Q: The target is the bacterial toxin HicA, with the sequence: MNARRILERILFGSKNVRFDDLIKLAEAYGFRLERTNGSHHIFIHTGVRELLNLQDVNGMAKPYQIRQLLKLVEMYSLKIGE

The starting nanobody is: EVQLVESGGGLVQPGGSLTLSCAASGFTDSWINMAWYRQAPGKKRELVAGIIRSEFTAYMDSVKGRFTISRDNAKNSVYLQMNSLRAEDTAVYYCARIDFTDSPPGRFYHWGQGTLVTVSS

Modelled complex:
């Protein structure tokens, strides 16, 4: 639920990140769901050129998806609550 | 080439305070994700505090409310204000860049020499 708590857990090495929490984190950075194609959730951000494709795998976020989000956050200097 | 230089360590009594500094040379926007780590003799290195973008900070549970991480982008510096120090805080403290693109997330890169903090009862 709390995006700051989710990010803290990731920073301290949590491997158990739910897909719903990854979505909350993405939304807190300003990503919005554009479309869904099967299990794939395609997000956009007005300040980000790339699409963010997150896949729900049995309710869990995979580490590479977490890295994909955080790479865009770093690349575009996104802040929580933008 | 990015270099990190820690300073501000020393000997302090329990309950005391210290401010650690980390000067970075070669600063770029990719250095906005910084952390302080510590390693006591015979123990694993552990993440103490991180600053992700200038607004978000996170702390290990045992230092919450006592330690504050901050940064000054104009000076290319990261700080760790340590208050209410305890014997358990004795360690060599390092600053490092956090790189989320590697596995596992939250790994650090680029070590300085570290700065020793000794809390003697």
């Amino acid at each position: 639920m709390n995006a700051r708590r989710i990010l803290e857990r990731i920073l301290f090495g949590s491997k158990n990140v739910r897909f719903d929490d990854l979505i909350k984190l993405a939304e807190a950075y300003g990503f919005r769901l554009e479309r869904t194609n099967g299990s794939h959730h395609i997000f956009i951000h007005t300040g980000v050129r790339e699409l963010l494709n997150l896949q729900d795998v049995n309710g869990m976020a995979k580490p590479y998806q977490i890295r994909q989000l955080l790479k865009l956050v770093e690349m575009y200097s996104l802040k929580i609550g933008e | 080439e990015v270099q990190l230089v820690e300073s501000g360590g020393g000997l302090v009594q329990p309950g005391g305070s210290l401010t650690l500094s980390c000067a970075a040379s070669g600063f770029t926007d990719s250095w906005i994700n910084m952390a302080w780590y510590r390693q006591a003799p015979g123990k694993k290195r552990e993440l103490v505090a991180g600053i992700i973008r200038s607004e978000f900070t996170a702390y290990m549970d045992s230092v919450k409310g006592r330690f504050t991480i901050s940064r000054d982008n104009a000076k290319n510096s990261v700080y760790l204000q340590m208050n209410s120090l305890r014997a358990e805080d004795t360690a060599v403290y390092y600053c490092a860049r956090i790189d989320f693109t590697d596995s596992p997330p939250g790994r650090f890169y680029h070590w300085g020499q570290g700065t020793l903090v000794t809390v003697s009862s």

A: All the structures and binding effects that follow are computed by a model, and none is measured.

Q: With residues numbered sequentially along each chain, what does the binder mutation R53->N in CDR2 do?

A: Predicted affinity stays about level. The arginine rests against target S77 and hydrogen-bonds to the backbone of L78, while the shorter asparagine only grazes target V73, E74 and L78. The arginine's contacts seem to add little, and the starting design remains the current lead.

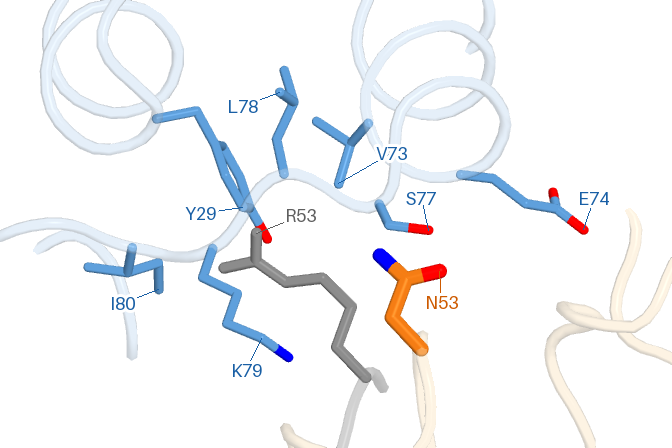
R53->N near target V73, E74, S77 and L78, with the old side chain gray, the new one orange and target residues blue. In every panel, a dashed line is a polar contact in that particular model; the text counts only contacts that most of the models share.

Q: What about R53->G together with F100->L in CDR3?

A: The calculation has no real preference, so neither is kept. Glycine gives up the contacts with target S77 and L78. Where phenylalanine lies against target L11 and L70, leucine just brushes those two and L7. The binder also shifts its position, which may offset the losses.

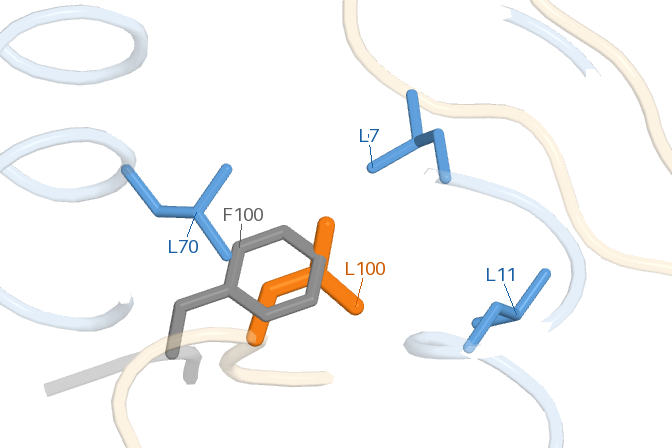
F100->L beside target L7, L11 and L70.

Q: How does S30->M in CDR1 fare with D102->Y in CDR3?

A: This candidate is about as likely to bind, by the model, and the lead is unchanged. Serine's faint contact with target E74 disappears with methionine, and tyrosine skims target R67 just as aspartate does. Neither larger side chain finds a surface to settle against.

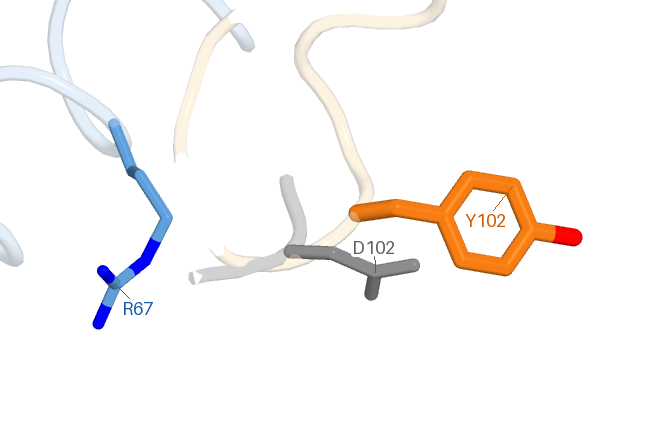
D102->Y next to target R67.

Q: And W31->F in CDR1 with F100->L?

A: Predicted affinity rises, and this becomes the current lead. Neither aromatic residue at binder position 31 holds a lasting contact with the target. Leucine at 100 trades phenylalanine's packing against target L11 and L70 for a light touch on L11, L70 and E74. These contacts don't explain the gain, and neither mutation can be credited alone.

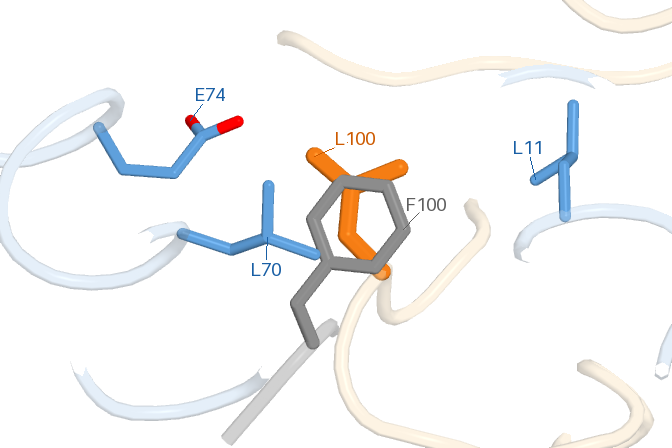
F100->L among target L11, L70 and E74.

Q: With those two carried forward, what does F56->V in CDR2 do?

A: It leaves predicted binding much the same, so F56 stays. The ring lies along a target helix at R4, L7 and E8, and valine still reaches R4 and L7. A smaller hydrophobic side chain appears to be enough in this setting.

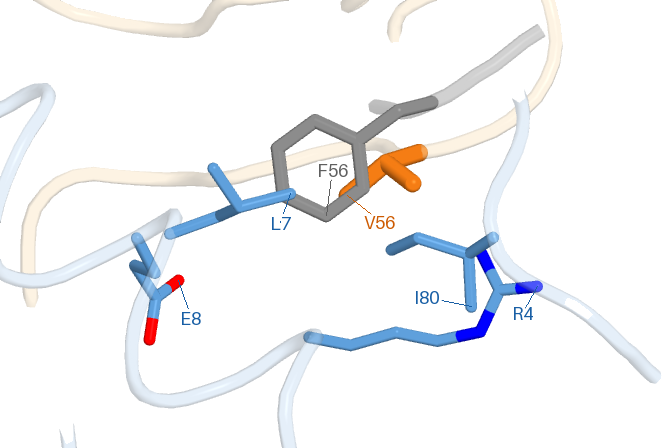
F56->V with target R4, L7, E8 and I80.

Q: What happens with N33->H in CDR1?

A: The model rates it about even with the lead, which stands. Histidine preserves asparagine's hydrogen bond to target E74 and adds packing there, while binder R53 loses its hydrogen bond to target S77. Both side chains can donate a hydrogen bond to a carboxylate, which may be why the swap is tolerated.

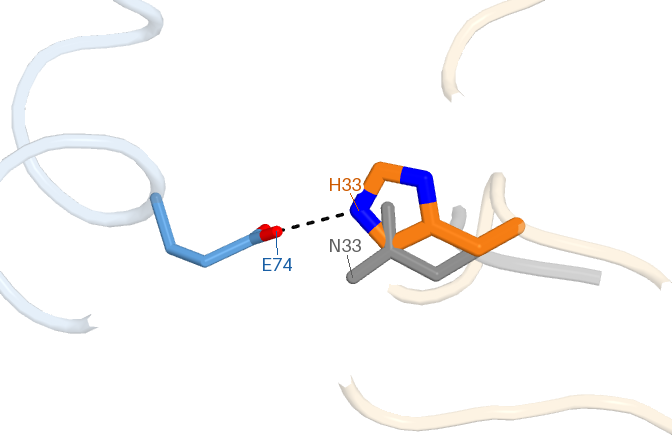
N33->H beside target E74.

Q: Suppose R53->T is paired with D102->L?

A: Predicted affinity hardly moves, and the pair is not adopted. In the current lead, R53 forms a salt bridge with target E74 and both hydrogen-bonds to and leans on S77. Threonine instead sits against target V73, and binder I52 gains contact with target L7, so nonpolar packing may make up for the polar bonds. Position 102 has no stable contact either way.

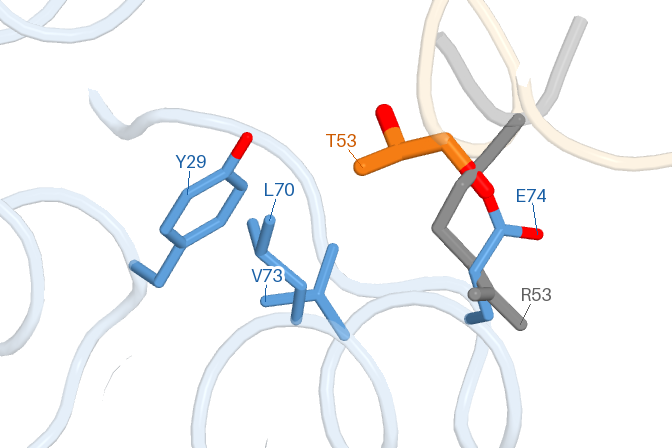
R53->T near target Y29, L70, V73 and E74, with the old binder laid onto the new pose.

Q: What about R53->K, which keeps the positive charge?

A: It is neither favored nor disfavored by the calculation, so the lead holds. Lysine lies against target E74 and hydrogen-bonds to its backbone, replacing arginine's salt bridge and S77 contacts. That salt bridge looks dispensable, as exposed ones often are when water competes for the charges.

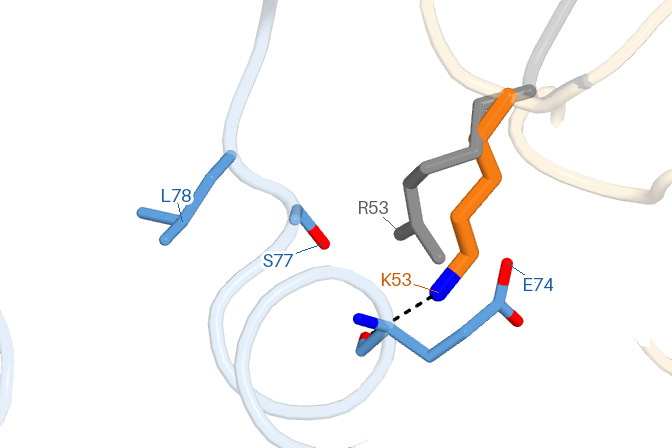
R53->K with target E74, S77 and L78.

Q: How do R53->G and the CDR3 mutation T101->I do together?

A: They are predicted to weaken binding and are dropped. Glycine loses arginine's hold on target E74 and S77. Threonine fits against target R67 and K71, whereas isoleucine only grazes R67. The binder shifts, bringing its I52 onto target L11 but breaking the hydrogen bond from its N33 to target E74. Either mutation, or their combination, could be responsible.

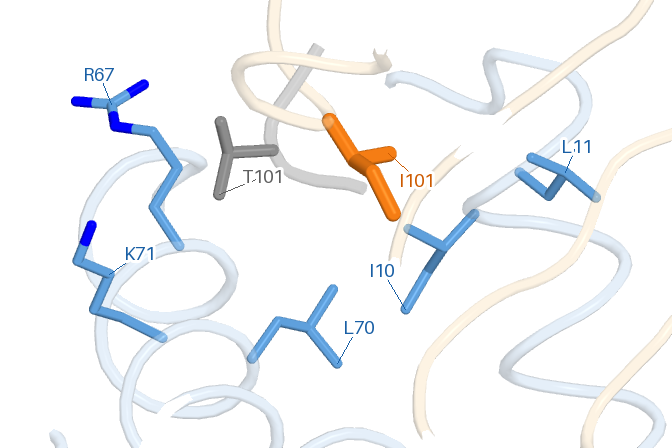
T101->I near target R67, L70 and K71.

Q: And N33->K with T101->G?

A: Predicted affinity falls sharply, leaving the lead in place. In the lead, N33 hydrogen-bonds to target E74, and T101 contacts target R67 and K71. The model cannot place this candidate reliably, so its contacts are unknown. Lysine may be too long despite its complementary charge, and glycine may loosen CDR3, but the effects can't be separated.

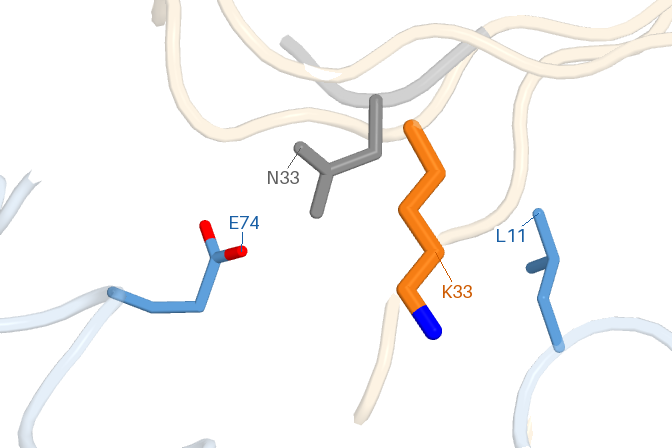
N33->K near target L11 and E74, with the variant laid onto the earlier design's pose.

Q: What comes of A58->Y in CDR2 with S103->L in CDR3?

A: This candidate is more likely to bind, by the model, and takes over as the current lead. Alanine touches target E8, while tyrosine reaches the hydrophobic L11 and F12. Serine only brushes target K15, while leucine nestles against I10 and I66. Binder L47 loses contact with target L11, and binder F56 with target E8. Covering more nonpolar surface plausibly outweighs those losses, though this comparison doesn't divide the credit.

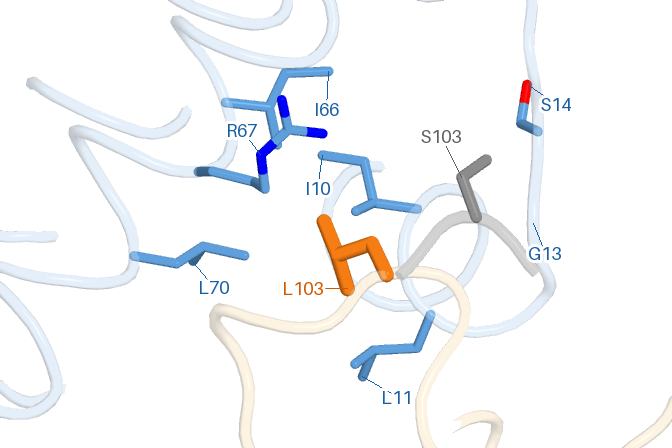
S103->L among target I10, L11, I66 and R67.

Q: From there, what if R53->N comes with the reversal L103->S?

A: Predicted binding is essentially unchanged, and the lead keeps R53 and L103. Arginine here hydrogen-bonds to the backbone of target E74, asparagine bonds to those of V73 and L78, and both touch S77. Serine exchanges leucine's contacts with target I10 and I66 for packing and a hydrogen bond at R67. Binder F56 also gains target I80. This hints that Y58 matters more than L103, although the new contacts could be compensating.

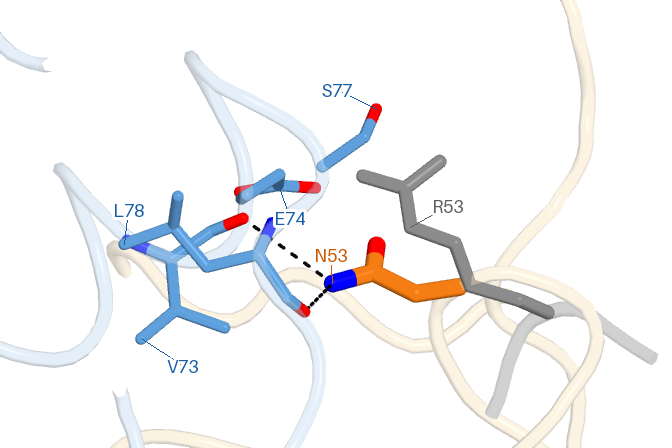
R53->N beside target V73, E74, S77 and L78.

Q: How about R53->N with its CDR2 neighbor S54->R?

A: The calculation puts it on a par with the lead, and neither is carried forward. Asparagine bonds to the backbone of target L78 in place of arginine's contacts with E74 and S77. Neither residue at binder position 54 engages the target consistently. Binder F56 picks up target I80 while binder L103 lets go of I10, perhaps an even trade.

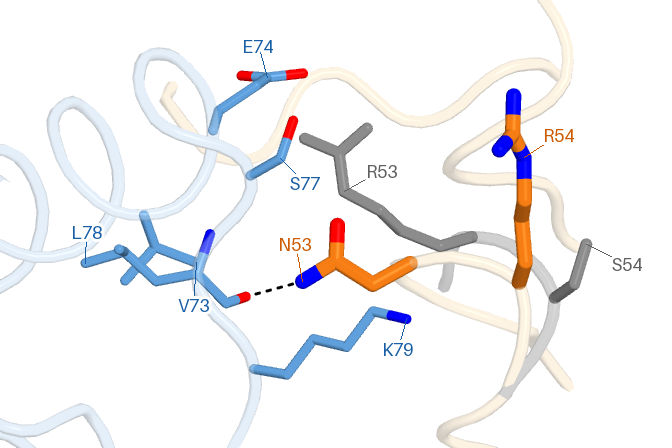
R53->N and S54->R near target V73, E74, S77, L78 and K79.

Q: What does N33->I do alone?

A: It makes the nanobody far less likely to bind, by the model, so N33 stays. No dependable bound arrangement emerges. Isoleucine's side chain cannot make asparagine's hydrogen bond to target E74, and it would put a nonpolar group beside a charge. Since histidine is tolerated, the position seems to need a hydrogen-bond donor that fits.

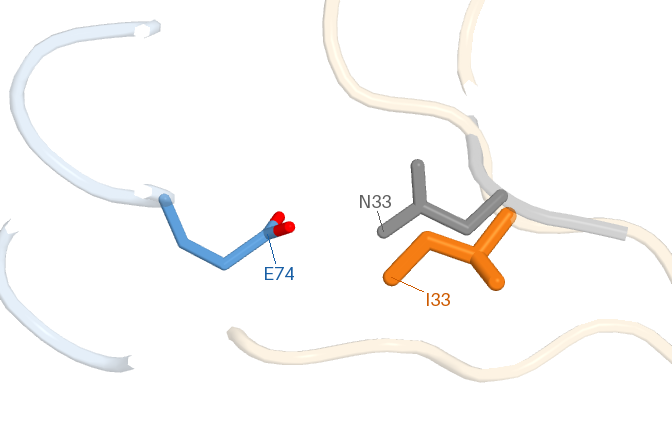
N33->I beside target E74, with the variant laid onto the earlier design's pose.

Q: And R53->V?

A: Predicted affinity rises markedly, making this the current lead. Valine gives up arginine's bond to the backbone of target E74, keeps contact with S77 and adds V73. Next door, binder S54 now hydrogen-bonds to the backbones of target S77 and L78 and rests on K79. Binder L100 and L103 lose their packing against target L70 and I10, respectively.

A compact nonpolar side chain probably lets CDR2 seat closely against this target loop. The similarly shaped threonine also reaches V73 without a gain, but it is more polar and appears in an earlier lead alongside another mutation.

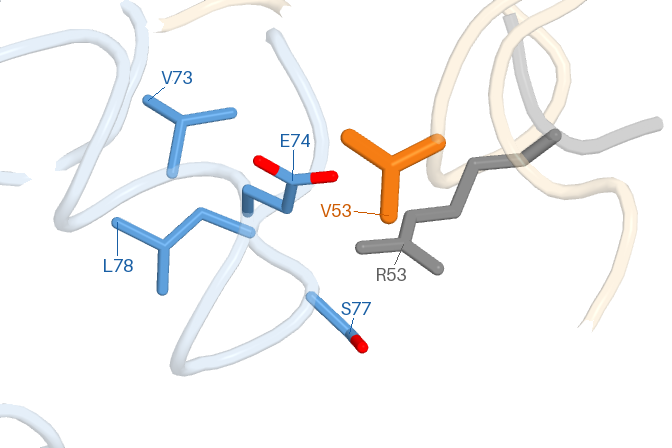
R53->V with target V73, E74, S77 and L78.

Q: With V53 in place, what about S54->R plus Y58->A?

A: The pair is strongly disfavored by the calculation and is set aside. Arginine contacts and hydrogen-bonds to target S77 but lacks serine's links to L78 and K79. Tyrosine covers target E8, L11 and F12 in this lead, while alanine reaches only E8.

Elsewhere, binder V53 loses target S77, and binder F56 moves from target L11 and I80 to E8. Binder L47 and I52 move onto target L11, apparently without making up the difference. Both mutations may contribute.

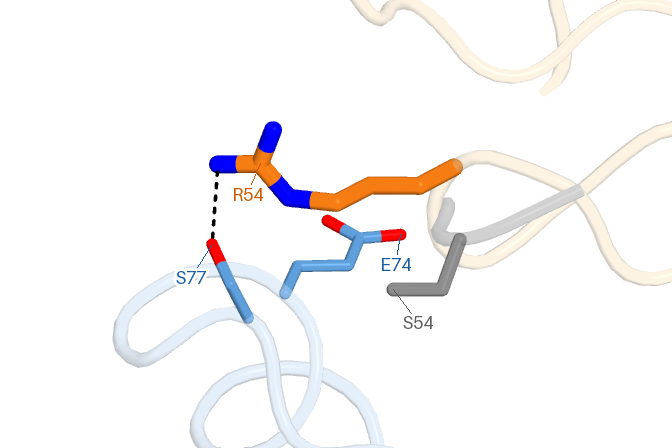
S54->R near target E74 and S77, with the old binder laid onto the new pose.

Q: How does Y58->V fare with L100->W?

A: It is predicted to weaken binding greatly, so the lead stands. Valine meets the same target residues as tyrosine: E8, L11 and F12. Tryptophan presses against target L11, L70 and E74, which leucine only skims, and hydrogen-bonds to E74. Binder L47 and I52 gain target L11 too.

The cost may lie in CDR2, where V53 loses target V73, S54 its bond to the backbone of target S77, and F56 its contact with target L11. A bulkier residue at 100, a smaller one at 58, or both may unseat that loop.

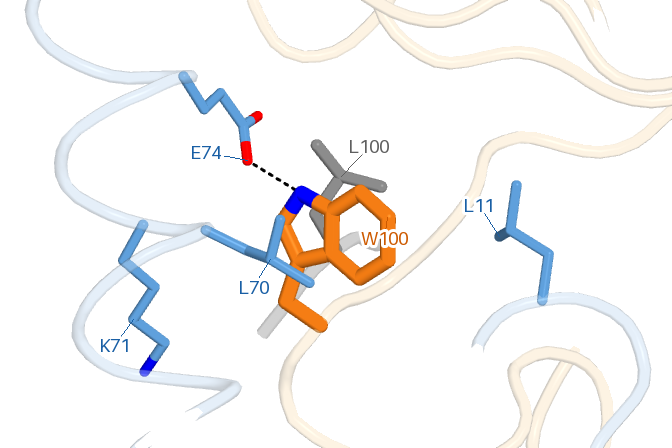
L100->W among target L11, L70, K71 and E74.

Q: What does S54->R do by itself?

A: Predicted affinity falls, and S54 is retained. Arginine merely lies against target S77, without serine's backbone bonds to S77 and L78 or its contact with K79. Binder T101 also loses target K71. The same mutation is tolerated alongside R53->N earlier, probably because serine has no such bonds to lose in that lead. The drop is smaller than with Y58->A added, which supports a contribution from the tyrosine.

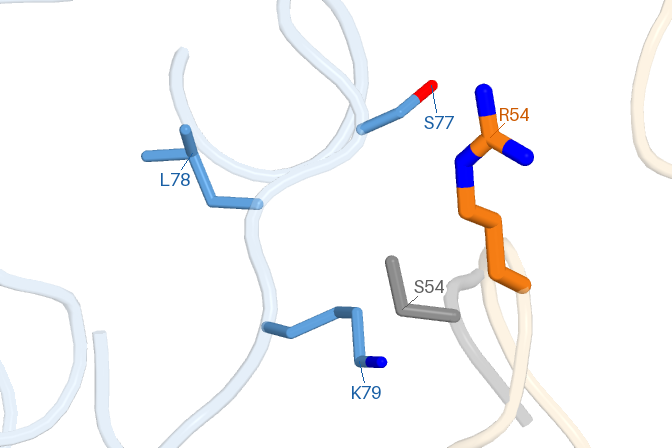
S54->R beside target S77, L78 and K79.

Q: Which candidate ranks highest overall?

A: The one carrying W31->F, R53->V, A58->Y, F100->L and S103->L. It has a confidently modelled interface and is far more likely to bind than the starting design, by the model. Its sequence is: EVQLVESGGGLVQPGGSLTLSCAASGFTDSFINMAWYRQAPGKKRELVAGIIVSEFTYYMDSVKGRFTISRDNAKNSVYLQMNSLRAEDTAVYYCARIDLTDLPPGRFYHWGQGTLVTVSS

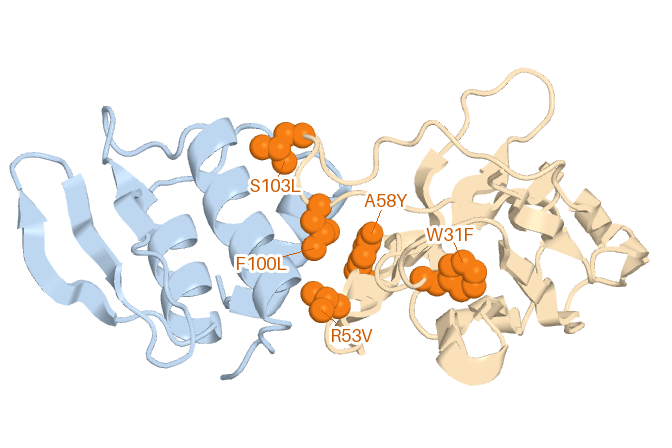
The whole final complex, with the target pale blue, the binder pale orange and the side chains that differ from the start as orange spheres.

Q: What does this target want from a binder?

A: The predictions favor hydrophobic cover for the target helix bearing L7, L11 and F12. Binder F56 and Y58 supply much of it, helped by L47, M60 and P105, while binder K64 forms a salt bridge with target E8. Tyrosine is preferred over alanine at 58, whereas 56 tolerates valine in an earlier lead.

Around target V73 and the loop from S77 to K79, they favor a compact nonpolar valine at binder position 53, the clearest gain from a single mutation, with a small serine at 54 bonding to the target backbone. Binder position 33 does best with asparagine or histidine donating a hydrogen bond to target E74. T101, against target K71, seems worth keeping, though its role is never isolated, and neither are those of binder F31, L100 and L103.

The predictions disfavor isoleucine at 33, arginine at 54 once V53 is present, and the pairs N33->K with T101->G, R53->G with T101->I, and Y58->V with L100->W. That last pair suggests that extra local contacts are worth little if CDR2 loses its fit.